The starting design is a nanobody that lays its CDR3 loop across several strands and nearby loops of a copper-binding protein from Pseudomonadota, with CDR2 supporting it from the side. The structures are model-generated, and every binding effect is predicted from them rather than measured.

Target: MRLCHIAHAGLLTLMLPLSSLAAAHHGWSSYDARKTIEIEGSLKTLRWANPHGAATVRHDGRDWDVVLAPVARMEARGLTEAMMKPGGTVTLIGYPRTDGTAEMRIERVIVKGKAYELR

Starting nanobody: QVQLVESGGGSVQAGGSLRLSCVASGDTLNIKRYGWFRQAPGKEREGVAALNLRYDKTYYADSVKGRFTVSLDNAKNTVYLQMNSLKPEDTALYYCAADVFAFQDDGDPDLWHYWGQGTQVTVSA

The two are predicted to dock like this:
């Protein structure tokens, strides 16, 4: 929705790429990229919506909330809502939050043996 | 399904106070967080305050810390935003939001699903 967009003020001399600035502000800074968590199961809840999807999956006695990718990216990579709906097994691979809450941000999903890179 | 209805907006002089209310109805037992957002003319919608019920945490935007307080009355399914020391730059349409995921909040509306229609707050110099 709103992801930063300052534009133009034209600034002159910026040494940072604009797209990197937007990603660095909000994307992965709250997640521990040094650790990968892998959760296999069926989703309890799935929200297939832009600006990015969301899901809940049970893992190790806790319900984990999962930040998925934007719908357009998931679909462009061949991952569909039907593949993710409850009733089938998926594997979610991504990074947990640094604060220990049961939340992860997705990097890839495996469905029926095929990996879909979502970062 | 959740419906949210805001009230309590209005016009006030700088330095004044208002309390916004948002009544939630429908499937409210699954709500994991409530939030207040605002949108001023020509600007993008921004998070103002939020309650995360799963982790018992609050969020406030830097621009409102110490002036605004969010709270929830579970018996009434009503979330409040007490706004003190109001400034002209607080003028905006204020929205109540709710979600069934307990994502930690950073003020970004993108992970919020249920929205009210908004209540206008206008602060005169």

Numbering runs sequentially along each chain, not by an antibody scheme. In CDR3, F101 covers target T45, R47, A54, A55, T56 and D65, while F103 lies against target A54, D65, V66, V67 and E103. Two salt bridges flank these rings: binder D99 to target R47, and binder R54, in CDR2, to target D65. Each candidate is made from and compared with the baseline, the best design so far.

The first candidate combines Y55→R in CDR2 with F101→P, and predicted binding is sharply reduced. Y55 rests against target T101, and F101 covers a broad stretch of strand. Proline offers much less surface and constrains the backbone, but the variant has no reliable pose to confirm that explanation.

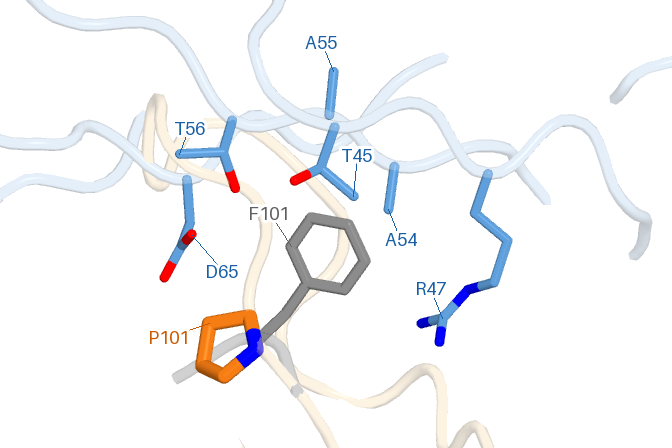
F101→P overlaid on the baseline pose near target R47, A54 and T56, with the old side chain gray, the new one orange and target residues blue. Here and below, any dashes link polar atoms that lie close in one sampled model; the description keeps to bonds found in a majority of the models.

F103→E with D108→G, both in CDR3, scores far below the baseline. The model cannot place it with confidence. D108 has no lasting contact, so suspicion falls on replacing the F103 ring with an acid between the target's valines and its own acidic D65 and E103.

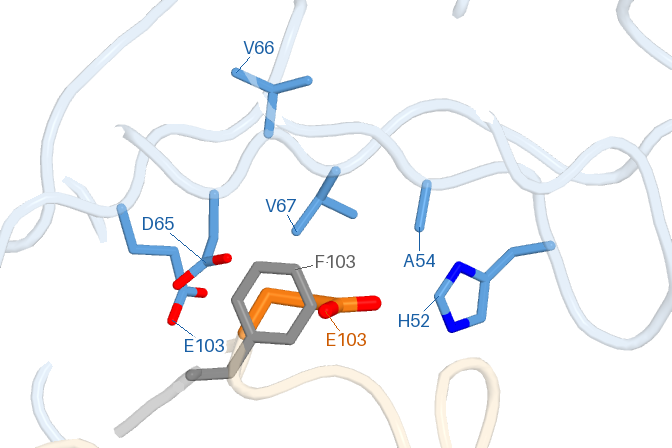
F103→E beside target D65, V66, V67 and E103.

Together, R54→E, D110→S and H113→R are predicted to be very harmful. In the baseline, D110 touches target P51 and H113 lies against target R47. The new pose is uncertain, but charge repulsion is plausible twice: glutamate would face target D65, and arginine would face target R47.

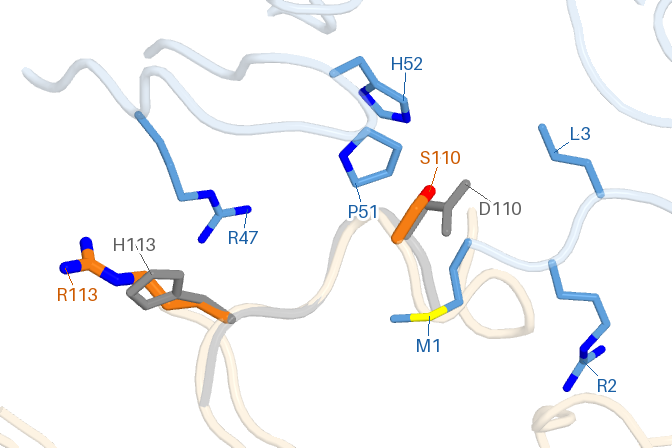
D110→S and H113→R overlaid on the baseline pose, with target R47, P51 and H52.

With D99→N, A102→Q and F103→W, the nanobody is predicted to bind much worse. No dependable pose emerges. Asparagine lacks the charge for the bridge to target R47, and the other mutations add bulk where the A102 backbone hydrogen-bonds to target D65 and F103 sits close to the strands.

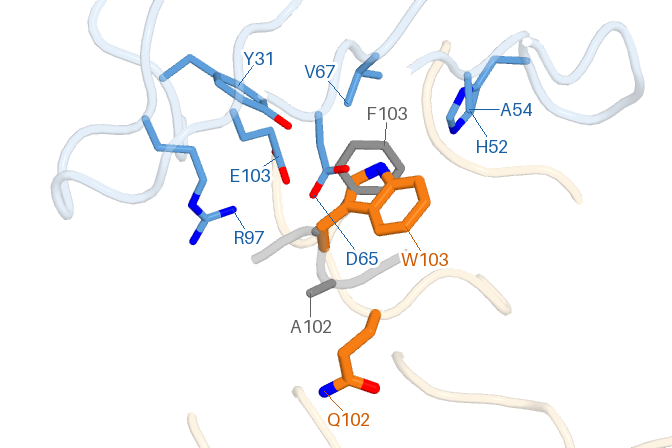
F103→W and A102→Q near target D65, V67 and E103.

The combination of F101→P, F103→H and D110→Q also scores far below the baseline. Its placement is unresolved. Both phenylalanines give way to smaller residues, which probably sacrifices much of the nonpolar contact with the strands.

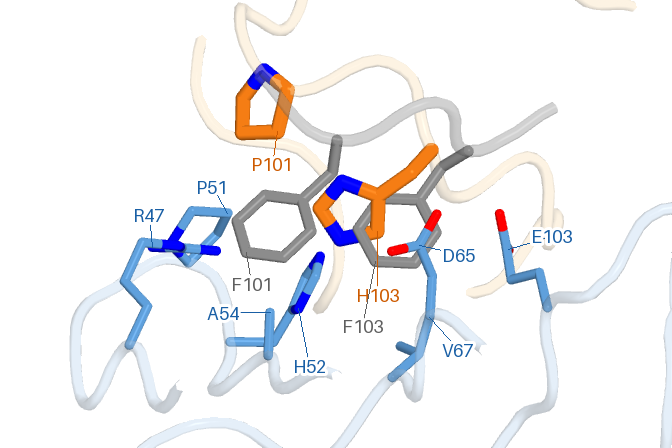
F103→H and F101→P near target R47, A54 and V67.

Predicted binding falls steeply with D99→R, F101→L and L111→Y. The model settles on no pose. Arginine would put like charges at the bridge to target R47, leucine lacks F101's flat face, and tyrosine may crowd the spot where L111 meets target V67.

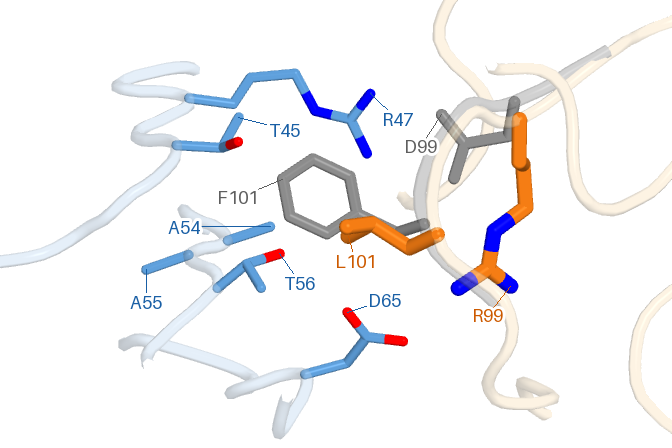
F101→L and D99→R overlaid on the baseline pose near target T45, R47 and T56.

D99→G, D108→N and D110→M are predicted to be strongly harmful as a set. The pose shifts, and none of the new residues holds a contact. The bridge to target R47 and the contact with target P51 disappear, and H113 also leaves R47. Losing hold of that arginine may be the main cost.

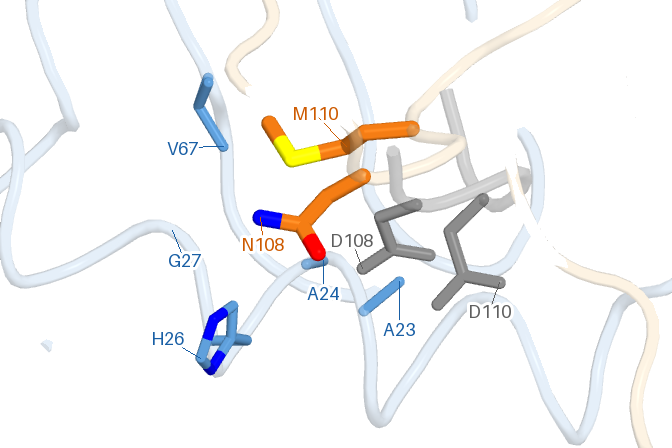
D110→M and D108→N near target H26, G27 and V67, with the old binder overlaid on the new pose.

A candidate carrying R54→M, Y55→W and D99→E is predicted to bind far worse. Its pose is unreliable. Methionine cannot form the salt bridge to target D65, tryptophan enlarges the ring beside target T101, and glutamate lengthens the acid facing target R47. Their separate effects are unknown.

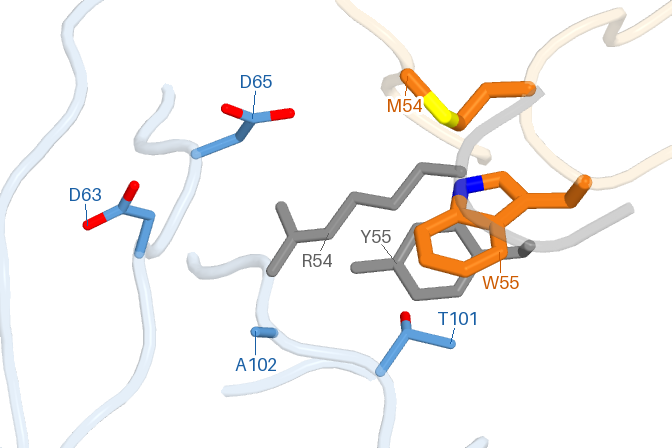
Y55→W and R54→M near target D63, D65 and T101.

With R54→K, D108→L and H113→F, predicted binding is improved. Lysine keeps both the bridge to target D65 and the hydrogen bond to the target D63 backbone. F113 stays against target R47 and also reaches A49, plausibly a better nonpolar fit, while L108 has no steady partner. The pose shifts, loosening F101 from target D65 and D110 from target P51. No single mutation can be credited, and all three enter the baseline.

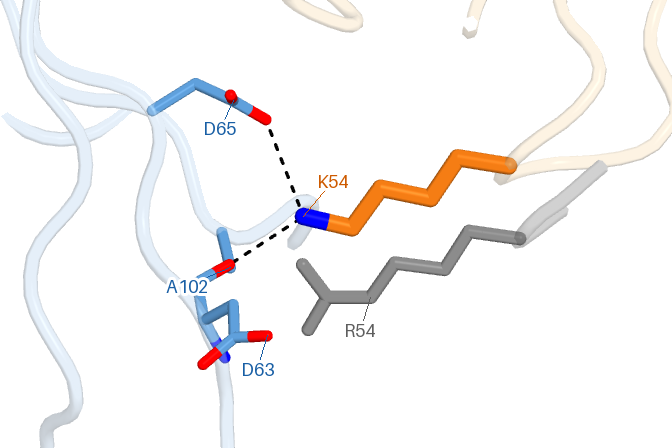
R54→K beside target D63, D65 and A102.

Y55→K and K57→I in CDR2, together with L108→P, score far below this baseline. K55 gains a salt bridge to target E103, and binder Q104 gains a hydrogen bond to target D99. However, the tyrosine's contact with target T101 and its hydrogen bond to the target A102 backbone are gone, and in the shifted pose K54 releases target D63. A new salt bridge need not repay the contacts it displaces.

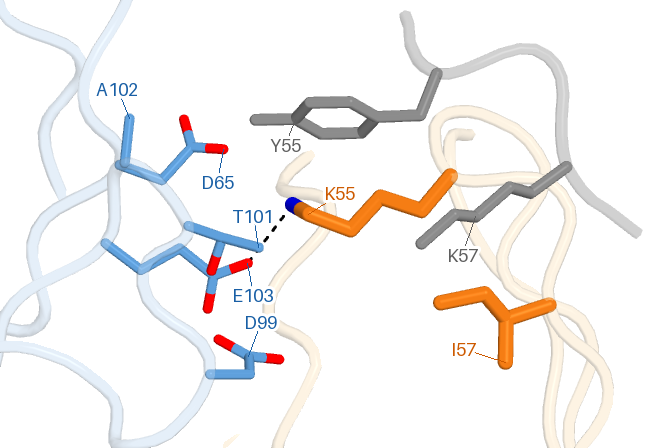
Y55→K and K57→I near target D99, T101, A102 and E103.

Pairing F103→W with P109→I greatly reduces predicted binding. No trustworthy pose results. Tryptophan may be too large for the site by target V66 and V67, though removing the proline, which has no stable target contact, could also disturb the loop's shape.

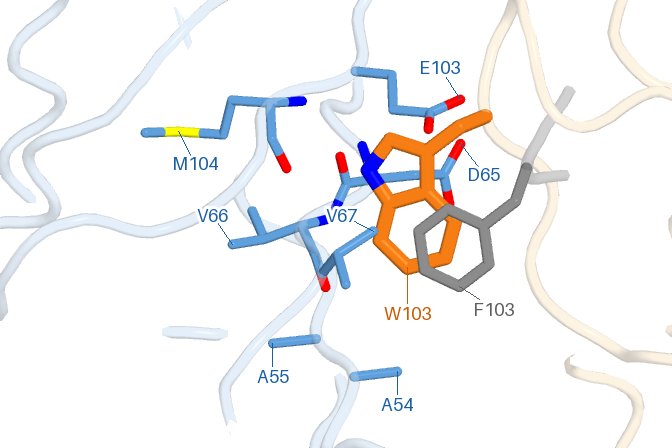
F103→W overlaid on the baseline pose near target A54, V66 and V67.

Y55→P, D106→E and D110→E are together predicted to be very harmful. The model cannot position this variant reliably. Proline removes the tyrosine's ring and hydroxyl, and the longer acid at 106 may upset the baseline's hydrogen bond and close contact with target W28.

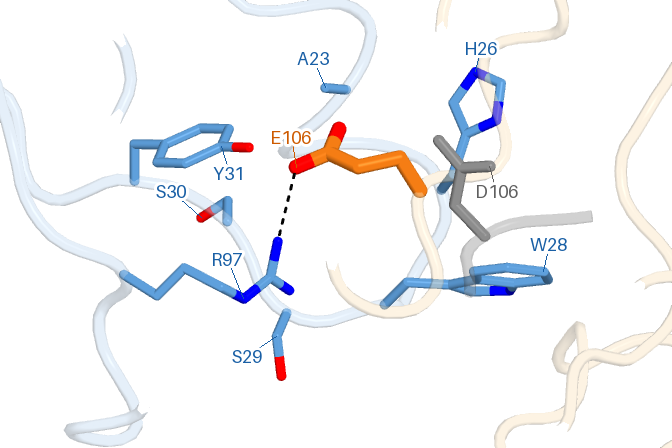
D106→E near target H26, W28 and R97.

The candidate with A102→G, F103→Y and P109→L scores far below the baseline. Again the pose is uncertain. Tyrosine brings a hydroxyl into a partly nonpolar site, while adding glycine and removing proline could both make CDR3 floppier.

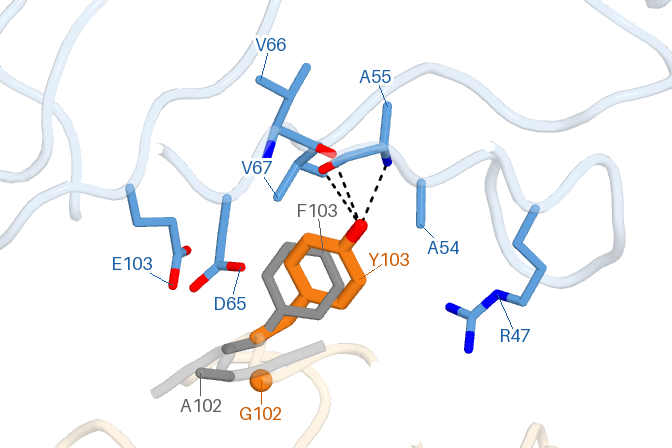
F103→Y and A102→G near target D65, V66 and V67.

F101→Y with Q104→M is predicted to bind better. Y101 keeps the ring against target R47, A54, A55 and T56 and adds a hydrogen bond to T45, a natural partner for a hydroxyl. As the pose shifts, M104 retains the contact with target R97 and the backbone hydrogen bond to target E103, but trades target W28 for T101. Either mutation may contribute, and both are carried forward.

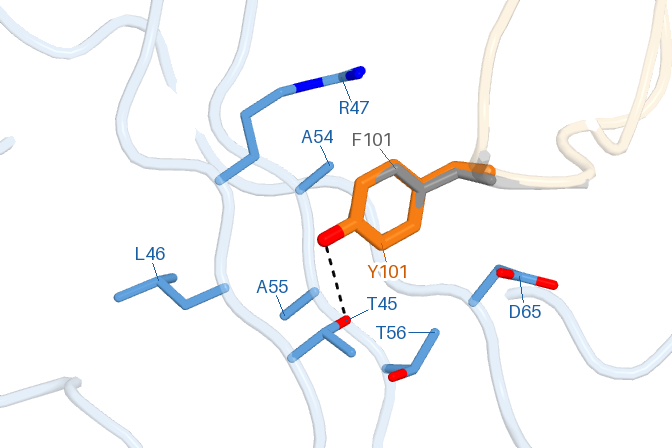
F101→Y among target T45, R47, A54 and T56.

With Y55→G, Y101→W and F113→H, predicted binding is heavily reduced. No convincing pose is found. Glycine strips away the side chain beside target T101, tryptophan lacks the hydroxyl suited to target T45, and histidine restores a more polar ring by target R47.

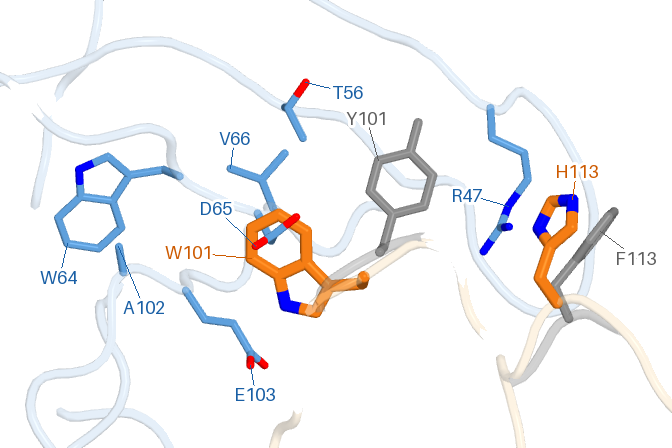
Y101→W and F113→H overlaid on the baseline pose near target R47, T56 and D65.

Y34→W in CDR1, with L108→D and L111→Q, is predicted to be helpful. Q111 exchanges leucine's nonpolar contacts with target H52 and V67 for a hydrogen bond to H52. Binder D105 gains a salt bridge to target R97, and D110 moves from target H26 back to P51. Neither W34 nor the restored D108 holds a target contact, so any benefit from them is probably indirect. All three join the baseline.

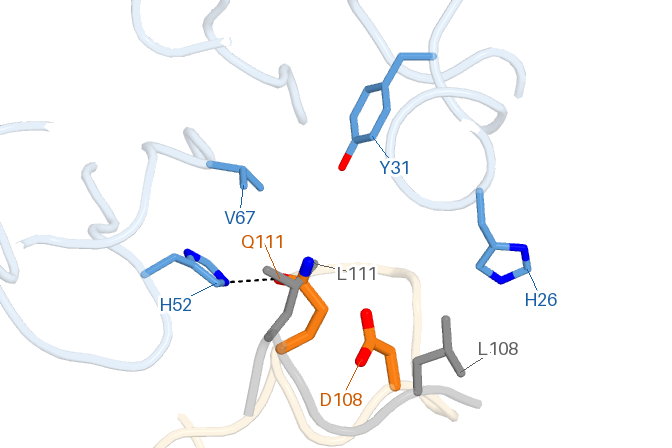
L111→Q and L108→D near target H26, H52 and V67.

A102→N, M104→E and D105→E together score far below the baseline. The variant's placement is unclear. Glutamate at 104 would bring a negative charge near target E103, and lengthening D105 may misalign its bridge to target R97.

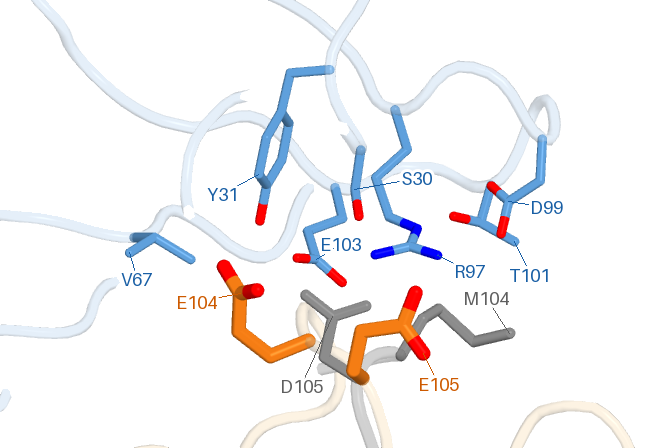
M104→E and D105→E overlaid on the baseline pose near target R97, T101 and E103.

The best design therefore carries Y34→W, R54→K, F101→Y, Q104→M, L111→Q and H113→F. It is predicted to bind far better than the start, and its interface is modelled with confidence.

Final nanobody: QVQLVESGGGSVQAGGSLRLSCVASGDTLNIKRWGWFRQAPGKEREGVAALNLKYDKTYYADSVKGRFTVSLDNAKNTVYLQMNSLKPEDTALYYCAADVYAFMDDGDPDQWFYWGQGTQVTVSA

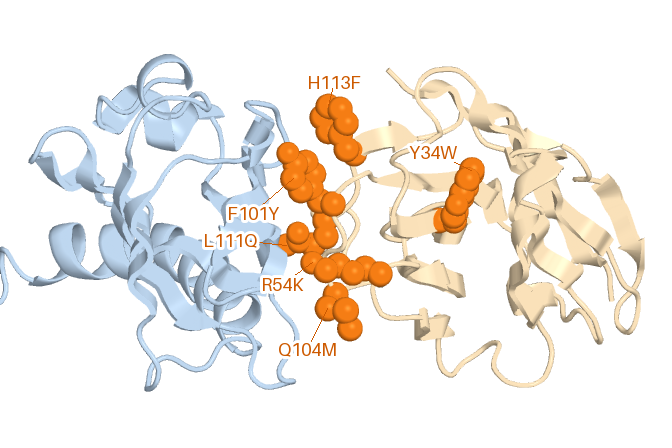
The final complex, with the target pale blue, the binder pale orange and side chains that differ from the start shown as orange spheres.

The predictions favor a binder with aromatic rings on the target's strands: tyrosine at 101, reaching target T45, and phenylalanine at 103, against target V66 and V67. Around them, they favor complementary charges, with K54 facing target D65, D99 facing target R47 and D105 facing target R97. Binder Y55 and M104 suit the loop around target T101, Q111 offers a hydrogen bond to target H52, and F113 covers target R47 and A49.

They disfavor like charges across these pairs, proline or tryptophan at 101, and replacing Y55, D99 or F103, since every candidate that changes one of those three scores far lower. Because mutations always arrive in groups, these preferences are inferences from combinations rather than isolated effects.